# Substitutions in a minibinder against an Acinetobacter zinc-ribbon protein

The surface covered by the binder is a patch of strands, helices and loops, with both polar and nonpolar side chains. It lies mostly in the N-terminal part of the target, a transposase zinc-ribbon domain-containing protein from Acinetobacter. Nothing here is measured in the laboratory: structures and binding effects alike are computed.

Target sequence, possibly one domain of the protein: MYFMSKGSVENYSFISIKQLNLKSLFSADHLKKYKNISITASNDYGSYNLRLTHSPCNYGGVRFWFLCSCGKRYTKLYFKCRTYACRQCHQLNYISQQWNKSDIPLLRVRRLRSRLQWSQDVRDWPIYQKPKNMRYKKFSALVRELEKREQERLQMFIVYLNGLGIR

Starting binder, 69 residues: MRRRRAAGEAILRVTPRGVTVLRQRHPTNLRTDRELERLAERVRRELRARGLLPPRTLVVVVQAWRDED

Computed backbone of the complex, before any changes:
């Protein structure tokens, strides 16, 4: 039986310093001077201000970390119970520690989705799996076309966002 | 009297498939936490309305500024 060991950790959204790629956003030269960083993450449950700290890097740059409420530094924080924190603060556990009654219904749903090779995510975003009676080449072409159109809509939104006076 | 300026402000859409930079402004006026929350929530609502908000998506606003000397 394939449990959610990675799935239990992966069932909760996270934010990572690597994903933000701060040096590409603000250049490395600016980050040497502009070391104060405010991060606000908005998810389906609300908005959360995340604490960052920095440390010197071997080559004269600055390295950034999330500062968890436990006082330790991490490259990732995980979202659970309406808060971002490290794994230890959330007590996130792998399979042997994930078998408690509160987690079992979620594990069963995810197992069923995996066995069906498709997703029943009810958040209005379809997860595309090949229908049994569709040829693979046709399915792949449709997925590529869908992703292309979604990228085009995203580019239109980017133009909209940058053209509007959201001050 | 003019507002204090930040080095920059960036808005990101973070999904399991990757990260898209939606907007970068440099330099810009420094925003308060409440203003940043409102901005992030506004962008999230507009992405959702257009069907551009996959599951497990974060809208992240990043602002950088310097210590005063």
């Amino acid at each position: 039986m394939y449990f959610m060991s990675k799935g239990s950790v992966e069932n909760y959204s996270f934010i990572s310093i690597k994903q933000l790629n701060l040096k590409s956003l603000f250049s490395a030269d600016h980050l040497k001077k502009y070391k104060n960083i405010s991060i606000t993450a908005s998810n389906d449950y609300g908005s959360y201000n995340l604490r960052l700290t920095h440390s010197p890097c071997n080559y004269g740059g600055v390295r950034f970390w999330f500062l968890c409420s436990c006082g330790k530094r991490y490259t990732k924080l995980y979202f659970k119970c309406r808060t971002y924190a490290c794994r230890q603060c959330h007590q996130l556990n792998y399979i042997s520690q994930q078998w408690n009654k509160s987690d079992i219904p979620l594990l069963r749903v995810r197992r069923l989705r995996s066995r069906l090779q498709w997703s029943q995510d009810v958040r209005d975003w379809p997860i595309y799996q090949k229908p049994k009676n569709m040829r693979y080449k046709k399915f792949s072409a449709l997925v590529r076309e869908l992703e292309k159109r979604e990228q085009e809509r995203l580019q239109m939104f980017i133009v909209y966002l940058n053209g509007l006076g959201i001050r | 009297m003019r507002r204090r300026r930040a080095a920059g402000e960036a808005i990101l859409r973070v999904t399991p498939r990757g990260v898209t930079v939606l907007r970068q402004r440099h330099p810009t006026n420094l925003r308060t936490d409440r203003e940043l929350e409102r901005l992030a929530e506004r962008v999230r609502r507009e992405l959702r309305a257009r069907g551009l908000l996959p599951p497990r998506t974060l809208v992240v606003v990043v602002q950088a500024w310097r210590d005063e000397d």

Each design is made from the best so far, called the parent, and compared with it. All substitutions are in the binder.

## Arg23Thr and Trp65Phe

Binder Arg23 lies in strand 2 and Trp65 in strand 3. The starting binder has no reliable placement, so neither has known contacts.

Predicted affinity is about unchanged, and the parent stays. Thr23 rests against target Leu161, Asn162 and Ile166, while Phe65 meets target Asn36 and forms a backbone hydrogen bond with it. These contacts bring no evident gain.

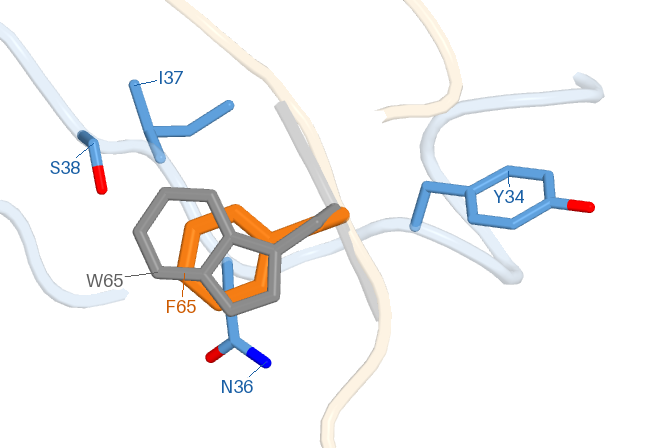
Trp65Phe with target Tyr34, Asn36, Ile37 and Ser38; close-ups show old side chains in gray, new ones in orange and target residues in blue. In every panel, a dashed line is a polar contact in that particular model; the discussion ignores those that don't recur across predictions.

## Arg23Phe and Glu37Arg

Binder position 23 becomes aromatic, and position 37, in the helix, reverses its charge. Again the old contacts are unknown.

Predicted affinity increases, making this the parent. Arg37 lies along target Ser47 and Asn49 and hydrogen-bonds to the latter, whereas Phe23 makes no consistent contact. Arginine's reach and hydrogen-bond donors plausibly suit this polar patch, though either substitution could contribute.

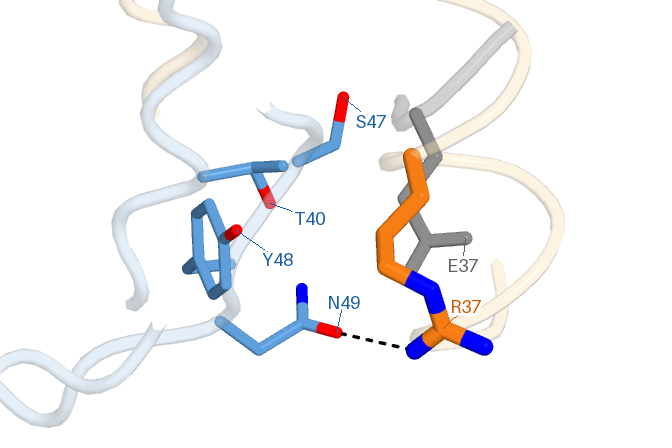
Glu37Arg with target Thr40, Ser47, Tyr48 and Asn49.

## Arg17Asn and Leu58Asn

Binder Arg17, in a loop, has no lasting contact. Leu58, in strand 3, sits against target Ile15 and Asn43.

The pair decreases predicted affinity. Asn17 grazes target Gln19, Asn58 hydrogen-bonds to target Tyr84, and binder Arg56 leaves target Tyr12. The new bond probably compensates poorly for lost nonpolar contact with Ile15.

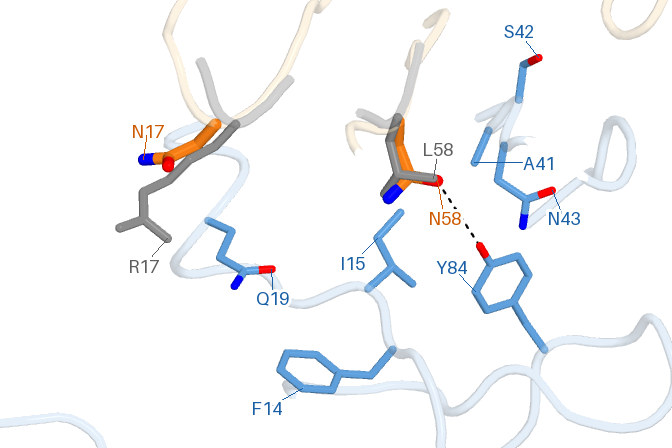
Leu58Asn and Arg17Asn with target Ile15, Gln19, Asn43 and Tyr84.

## Arg66Glu and Asp67Glu

Both sit in the binder's tail. Arg66 contacts target Tyr34 and Lys33, despite sharing the lysine's charge. Asp67 forms a salt bridge with target Lys35 and a hydrogen bond with target Asn36.

Predicted affinity decreases, and the binder can no longer be placed reliably. Acids near lysines look attractive, but arginine's contacts or aspartate's shorter reach may matter more than charge.

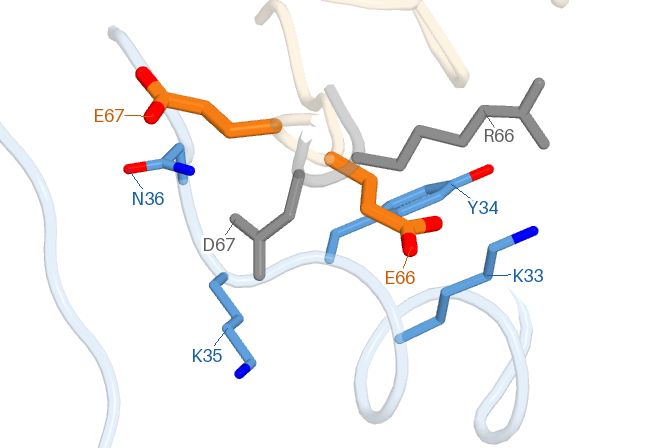
Arg66Glu and Asp67Glu with target Lys33, Tyr34, Lys35 and Asn36.

## Arg37Glu, Val60Ala and Val62Ile

Binder Arg37 touches target Ser47 and bonds to Asn49. In strand 3, Val60 meets target Leu20 and Ile39, and Val62 meets target Phe26 and Ile39.

A large decrease in predicted affinity follows, with no dependable binding position. Glutamate lacks arginine's donors, alanine may leave a gap, and isoleucine may crowd its neighbors; their effects cannot be separated.

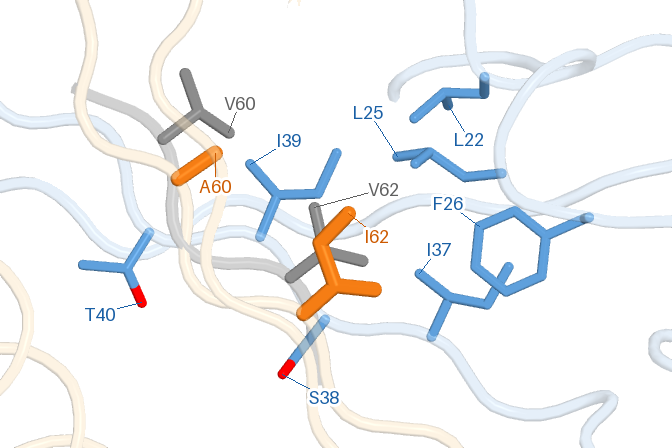
Val62Ile and Val60Ala, laid onto the parent's pose, with target Leu22, Leu25, Phe26 and Ile39.

## Leu36Ile and Arg44Glu

In the binder's helix, Leu36 rests on target Thr40. Arg44 lies against target Ser42 and Asn43, hydrogen-bonds to the Ser42 backbone and forms a salt bridge with target Asp44.

Predicted affinity decreases sharply, and the docking becomes uncertain. Repulsion between binder Glu44 and target Asp44 is a likely cause, although beta-branched isoleucine could also weaken the helix.

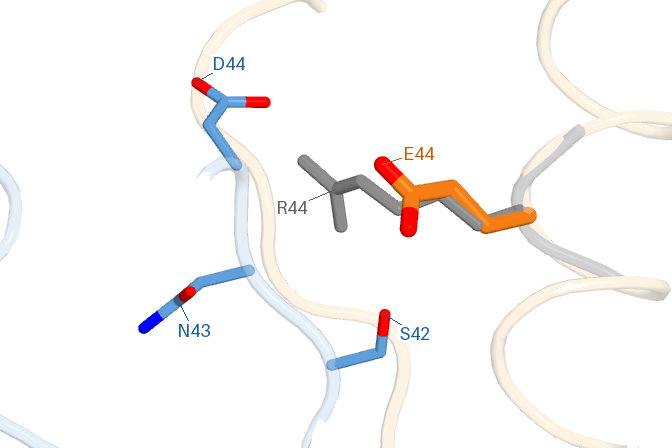
Arg44Glu, laid onto the parent's pose, with target Ser42, Asn43 and Asp44.

## Gln24Met and Arg37Tyr

Binder Gln24, in strand 2, only brushes target His30. Arg37 has its contacts with target Ser47 and Asn49, including the hydrogen bond.

Here predicted affinity decreases. Met24 makes no regular contact. Tyr37 covers target Thr40, Ser47 and Asn49 without the bond, and binder Glu41 no longer rests against Ser47. A rigid ring may fit this polar patch less well than flexible arginine.

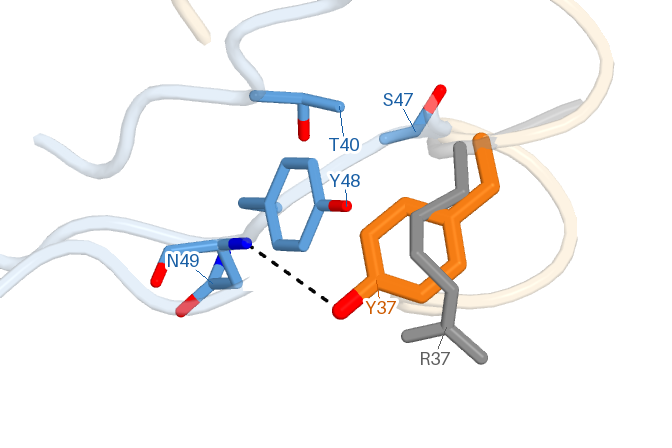
Arg37Tyr with target Thr40, Ser47, Tyr48 and Asn49.

## Arg37Tyr, Glu41Asp and Val61Ala

Binder Arg37 bonds to target Asn49, and Glu41, a helical turn away, bonds to target Ser47. Val61 pairs its backbone with that of target Thr40.

The decrease in predicted affinity is large, and no trustworthy complex emerges. Aspartate may fall short of Ser47, while alanine, which can make the same backbone bonds, favors a strand less than valine does.

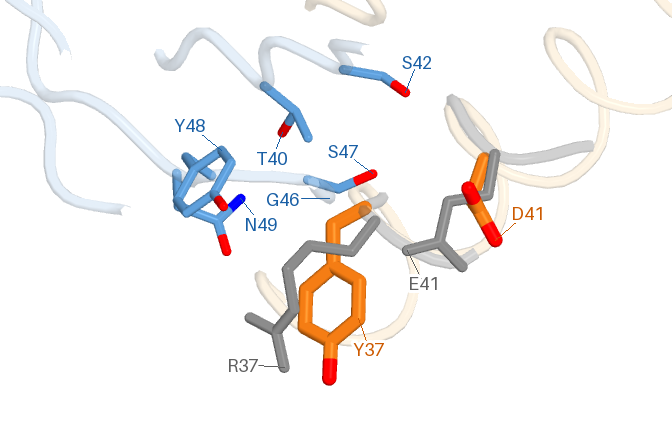
Arg37Tyr and Glu41Asp, laid onto the parent's pose, with target Thr40, Ser42, Ser47 and Asn49.

## Ile11Val, Val60Ile and Gln63Phe

Binder Ile11, in strand 1, lightly touches target Leu25. Val60 sits against target Leu20 and Ile39, and Gln63 pairs backbones with target Ser38.

Predicted affinity decreases greatly, leaving the binder's position unresolved. Position 60 may lack room for another carbon, or phenylalanine may be ill suited beside the polar serine.

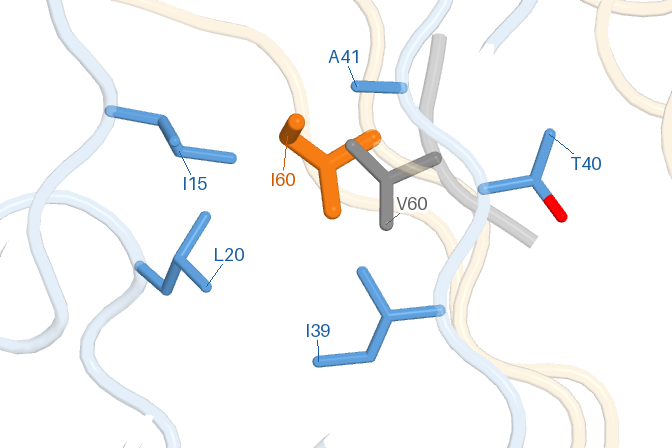
Val60Ile with target Ile15, Leu20, Ile39, Thr40 and Ala41.

## Leu36Val, Arg37Lys and Val60Phe

Binder Leu36 contacts target Thr40, Arg37 reaches target Ser47 and Asn49, and Val60 meets target Leu20 and Ile39.

Together these cause a steep decrease in predicted affinity, without a credible placement. Designs with smaller and larger residues at position 60 have now fared badly, suggesting a close fit for valine, but each carries other substitutions.

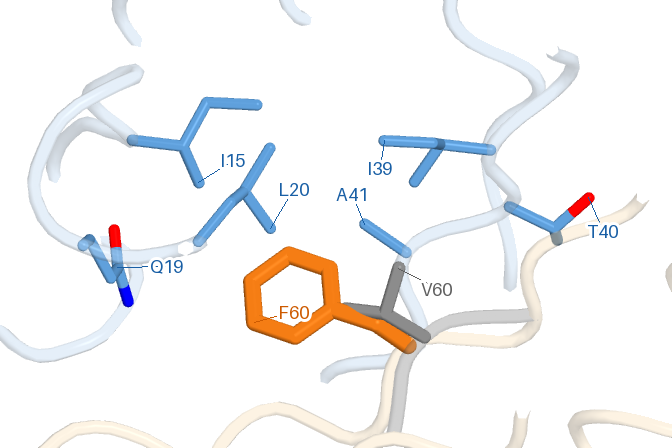
Val60Phe with target Ile15, Leu20, Ile39 and Ala41.

## Leu58Tyr and Val61His

In strand 3, binder Leu58 lies against target Ile15 and Asn43, and Val61 makes backbone hydrogen bonding with target Thr40.

Predicted affinity decreases markedly, and the arrangement is again uncertain. Tyrosine may be too bulky for leucine's site, and histidine may support the paired strand less well than valine.

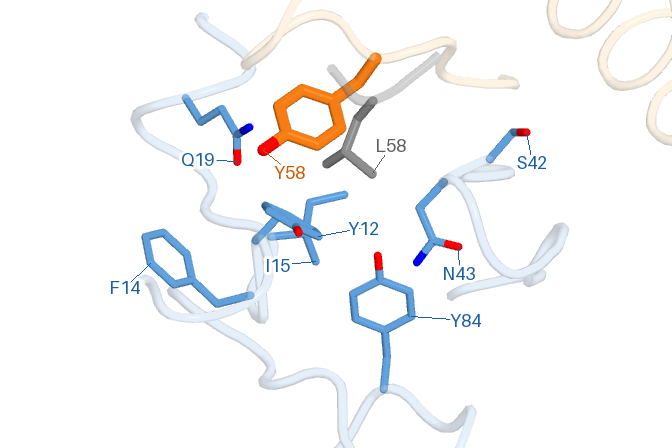
Leu58Tyr, laid onto the parent's pose, with target Tyr12, Ile15, Asn43 and Tyr84.

## Ala10Ser and Arg56Gly

Binder Ala10, in strand 1, has no persistent contact. Arg56, in the loop before strand 3, leans on target Tyr12.

Predicted affinity increases, and both substitutions are carried forward. Ser10 also stays clear of the target. The Gly56 backbone hydrogen-bonds to target Asp44, while binder Arg37 loses its bond to target Asn49. Glycine's flexibility may let the loop approach Asp44, though a contribution from serine remains possible.

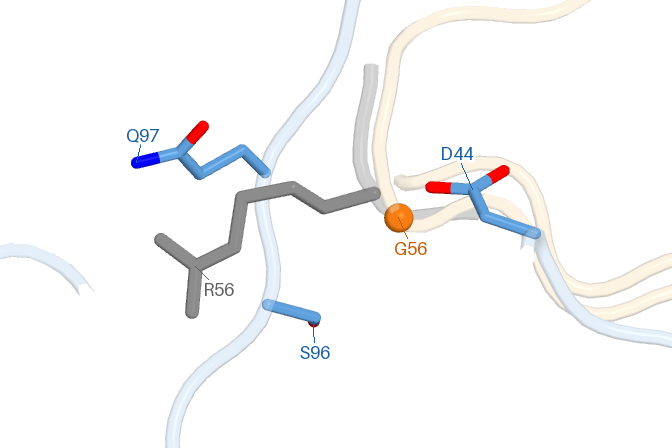
Arg56Gly, with the old binder laid onto the new pose, beside target Asp44, Ser96 and Gln97.

## Leu30Pro and Leu36Asn

Binder Leu30 sits in a loop without regular contacts. In this parent, Leu36 only skims target Ser38 and Thr40.

An increase in predicted affinity makes this the next parent. Pro30 remains off the interface, Asn36 settles against target Thr40, and the binder shifts. Its Arg25 gains contact with target Tyr34, Val60 meets target Ile39, and Arg37 recovers its bond to target Asn49, while Asp67 loses its salt bridge with target Lys35. Asparagine may suit the hydroxyl-bearing surface, and proline may stiffen the loop.

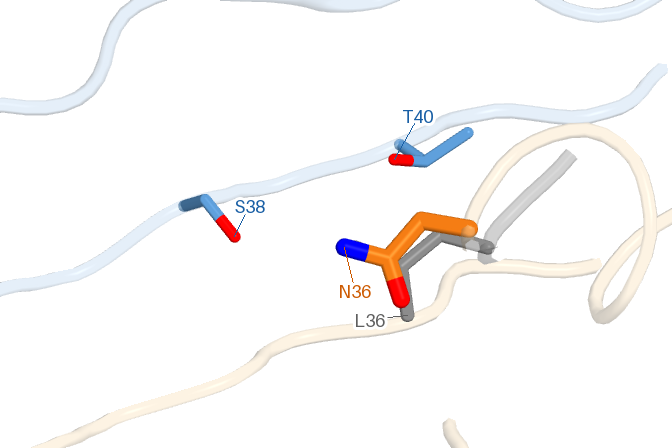
Leu36Asn with target Ser38 and Thr40.

## Phe23Met, Glu41Lys and Arg66Asn

Binder Phe23 now rests on target Leu25 and Phe26. Glu41 bonds to target Ser47, and Arg66 lies against target Lys33 and Tyr34.

Predicted affinity decreases. Met23 keeps phenylalanine's partners, Lys41 merely grazes target Ser42 and Ser47, and Asn66 bonds to the target Lys33 backbone. Binder Arg44, Val60 and Ala64 gain contacts, but Gly56 loses its bond to target Asp44, and Gln63 a bond to target Ser38. Losing these bonds and Glu41's may outweigh the gains.

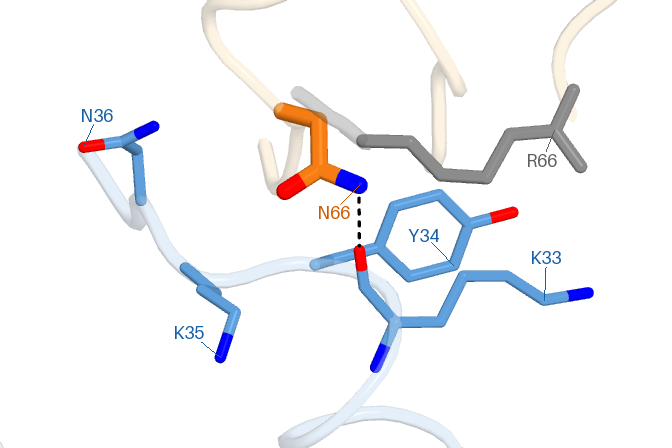
Arg66Asn with target Lys33, Tyr34, Lys35 and Asn36.

## Arg17Gly, His26Asn and Ala64Thr

Binder Arg17 makes no sustained contact, and His26, in strand 2, brushes target Tyr34. Ala64, in strand 3, touches target Phe26.

With these, predicted affinity increases, and all three enter the parent. Gly17 and Asn26 contact the target much as their predecessors do. Thr64 reaches target Phe26, His30 and Ile37 and hydrogen-bonds to His30. Threonine favors strands and offers both a methyl and a hydroxyl to this mixed site, making it the likeliest contributor, though it is not tested alone.

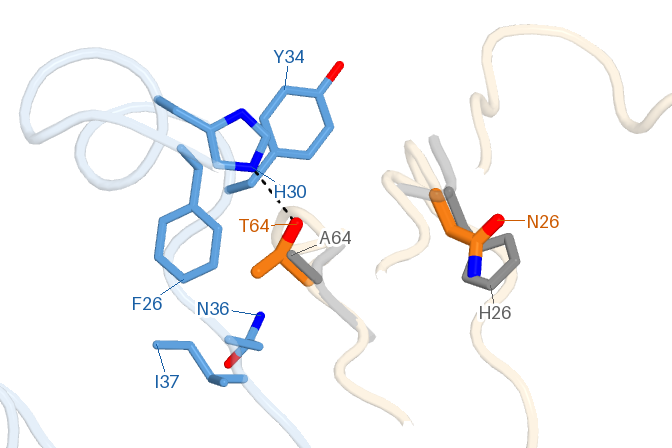
Ala64Thr and His26Asn with target Phe26, His30, Tyr34 and Ile37.

## Arg13Glu, Glu41Ala and Ala49Arg

Binder Arg13, in strand 1, rests on target Leu25 and hydrogen-bonds to Ser24 and the backbones of Leu20 and Asn21. In the helix, Glu41 bonds to target Ser47, and Ala49 has no stable contact.

Predicted affinity decreases. Glu13 retains only the Leu25 contact, Ala41 skims target Ser42 and Ser47, and Arg49 finds no partner. The binder shifts: its Arg37 backbone bonds to target Ser47, Arg44 rests against target Asp44, and Arg48 forms a salt bridge there. These gains apparently cannot replace the lost hydrogen bonds.

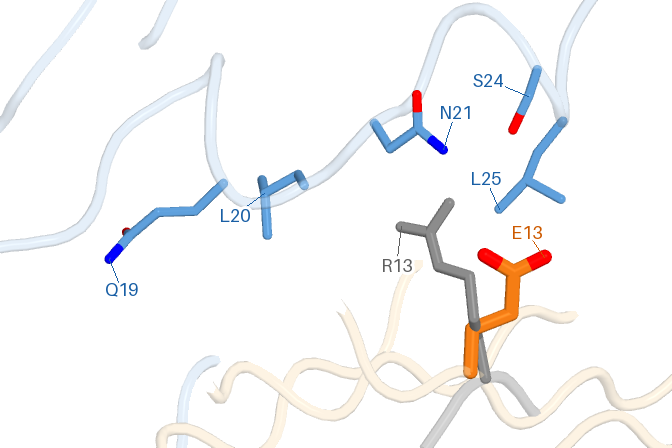
Arg13Glu with target Leu20, Asn21, Ser24 and Leu25.

## Arg13Glu and Glu41Ala

This design retains binder Ala49. The substitutions again replace Arg13, bonded to target Leu20, Asn21 and Ser24, and Glu41, bonded to target Ser47.

The pair suffices to decrease predicted affinity. Glu13 and Ala41 make only glancing contacts. Binder Arg37 and Arg48 gain the same interactions as before, while Gly56 loses its bond to target Asp44. Glutamate cannot donate hydrogen bonds as arginine does, and alanine has no side-chain acceptor, so either loss could be responsible.

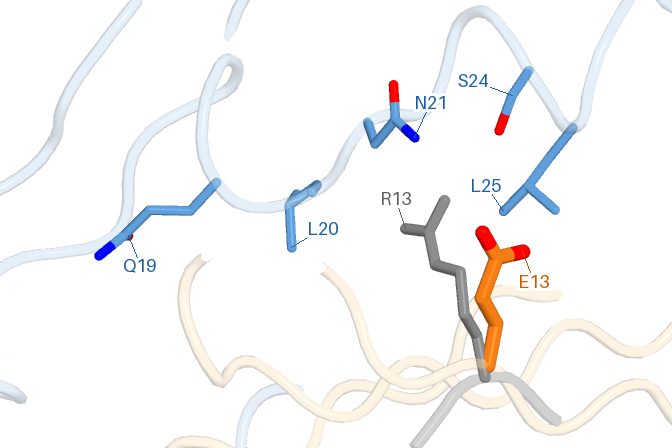
Arg13Glu with target Gln19, Leu20, Asn21, Ser24 and Leu25.

## The best design and what the target wants

The best design carries Ala10Ser, Arg17Gly, Arg23Phe, His26Asn, Leu30Pro, Leu36Asn, Glu37Arg, Arg56Gly and Ala64Thr. Its predicted affinity is far above that of the starting binder, and its modelled interface is confident.

Its sequence: MRRRRAAGESILRVTPGGVTVLFQRNPTNPRTDRENRRLAERVRRELRARGLLPPGTLVVVVQTWRDED

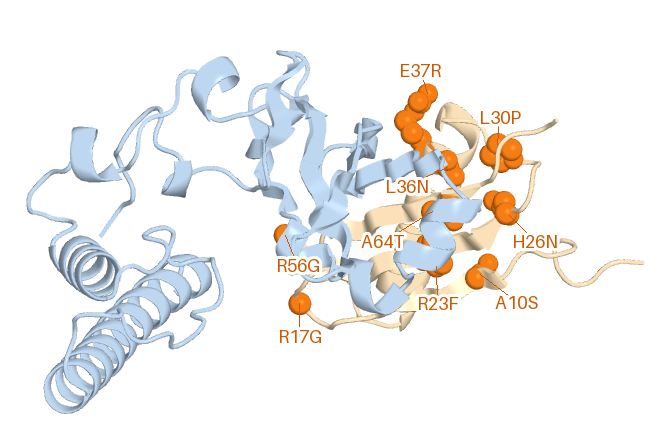
The whole final complex, with the target pale blue, the binder pale orange and side chains that differ from the start as orange spheres.

The predictions favor a binder that pairs a strand with the target's. Binder Val59, Val61, Gln63 and Trp65 make backbone hydrogen bonds along the target from Ser42 to Lys35. Between them, modest nonpolar side chains appear to fit best: Leu58 against target Ile15, Val60 against Leu20 and Ile39, and Val62 against Ile39. Binder Thr64 adds a bond to target His30, and Phe23 covers target Leu25 and Phe26.

Around this core, the predictions favor well-placed polar groups. Binder Arg13 bonds to target Leu20, Asn21 and Ser24. From the helix, Asn36 bonds to target Ser38, Arg37 to Asn49, Glu41 to Ser47, and Arg44 to Ser42 and Asp44. Flexible Gly56 also reaches target Asp44, while the tail's Arg66 and Asp67 meet target Tyr34 and Asn36, respectively.

The predictions argue against resizing the valines at binder positions 60 to 62, placing a polar or bulky residue at 58, shortening Glu41 or reversing its charge, and putting acids at 13, 37, 44 or 66. Because every design combines substitutions, each preference remains an inference.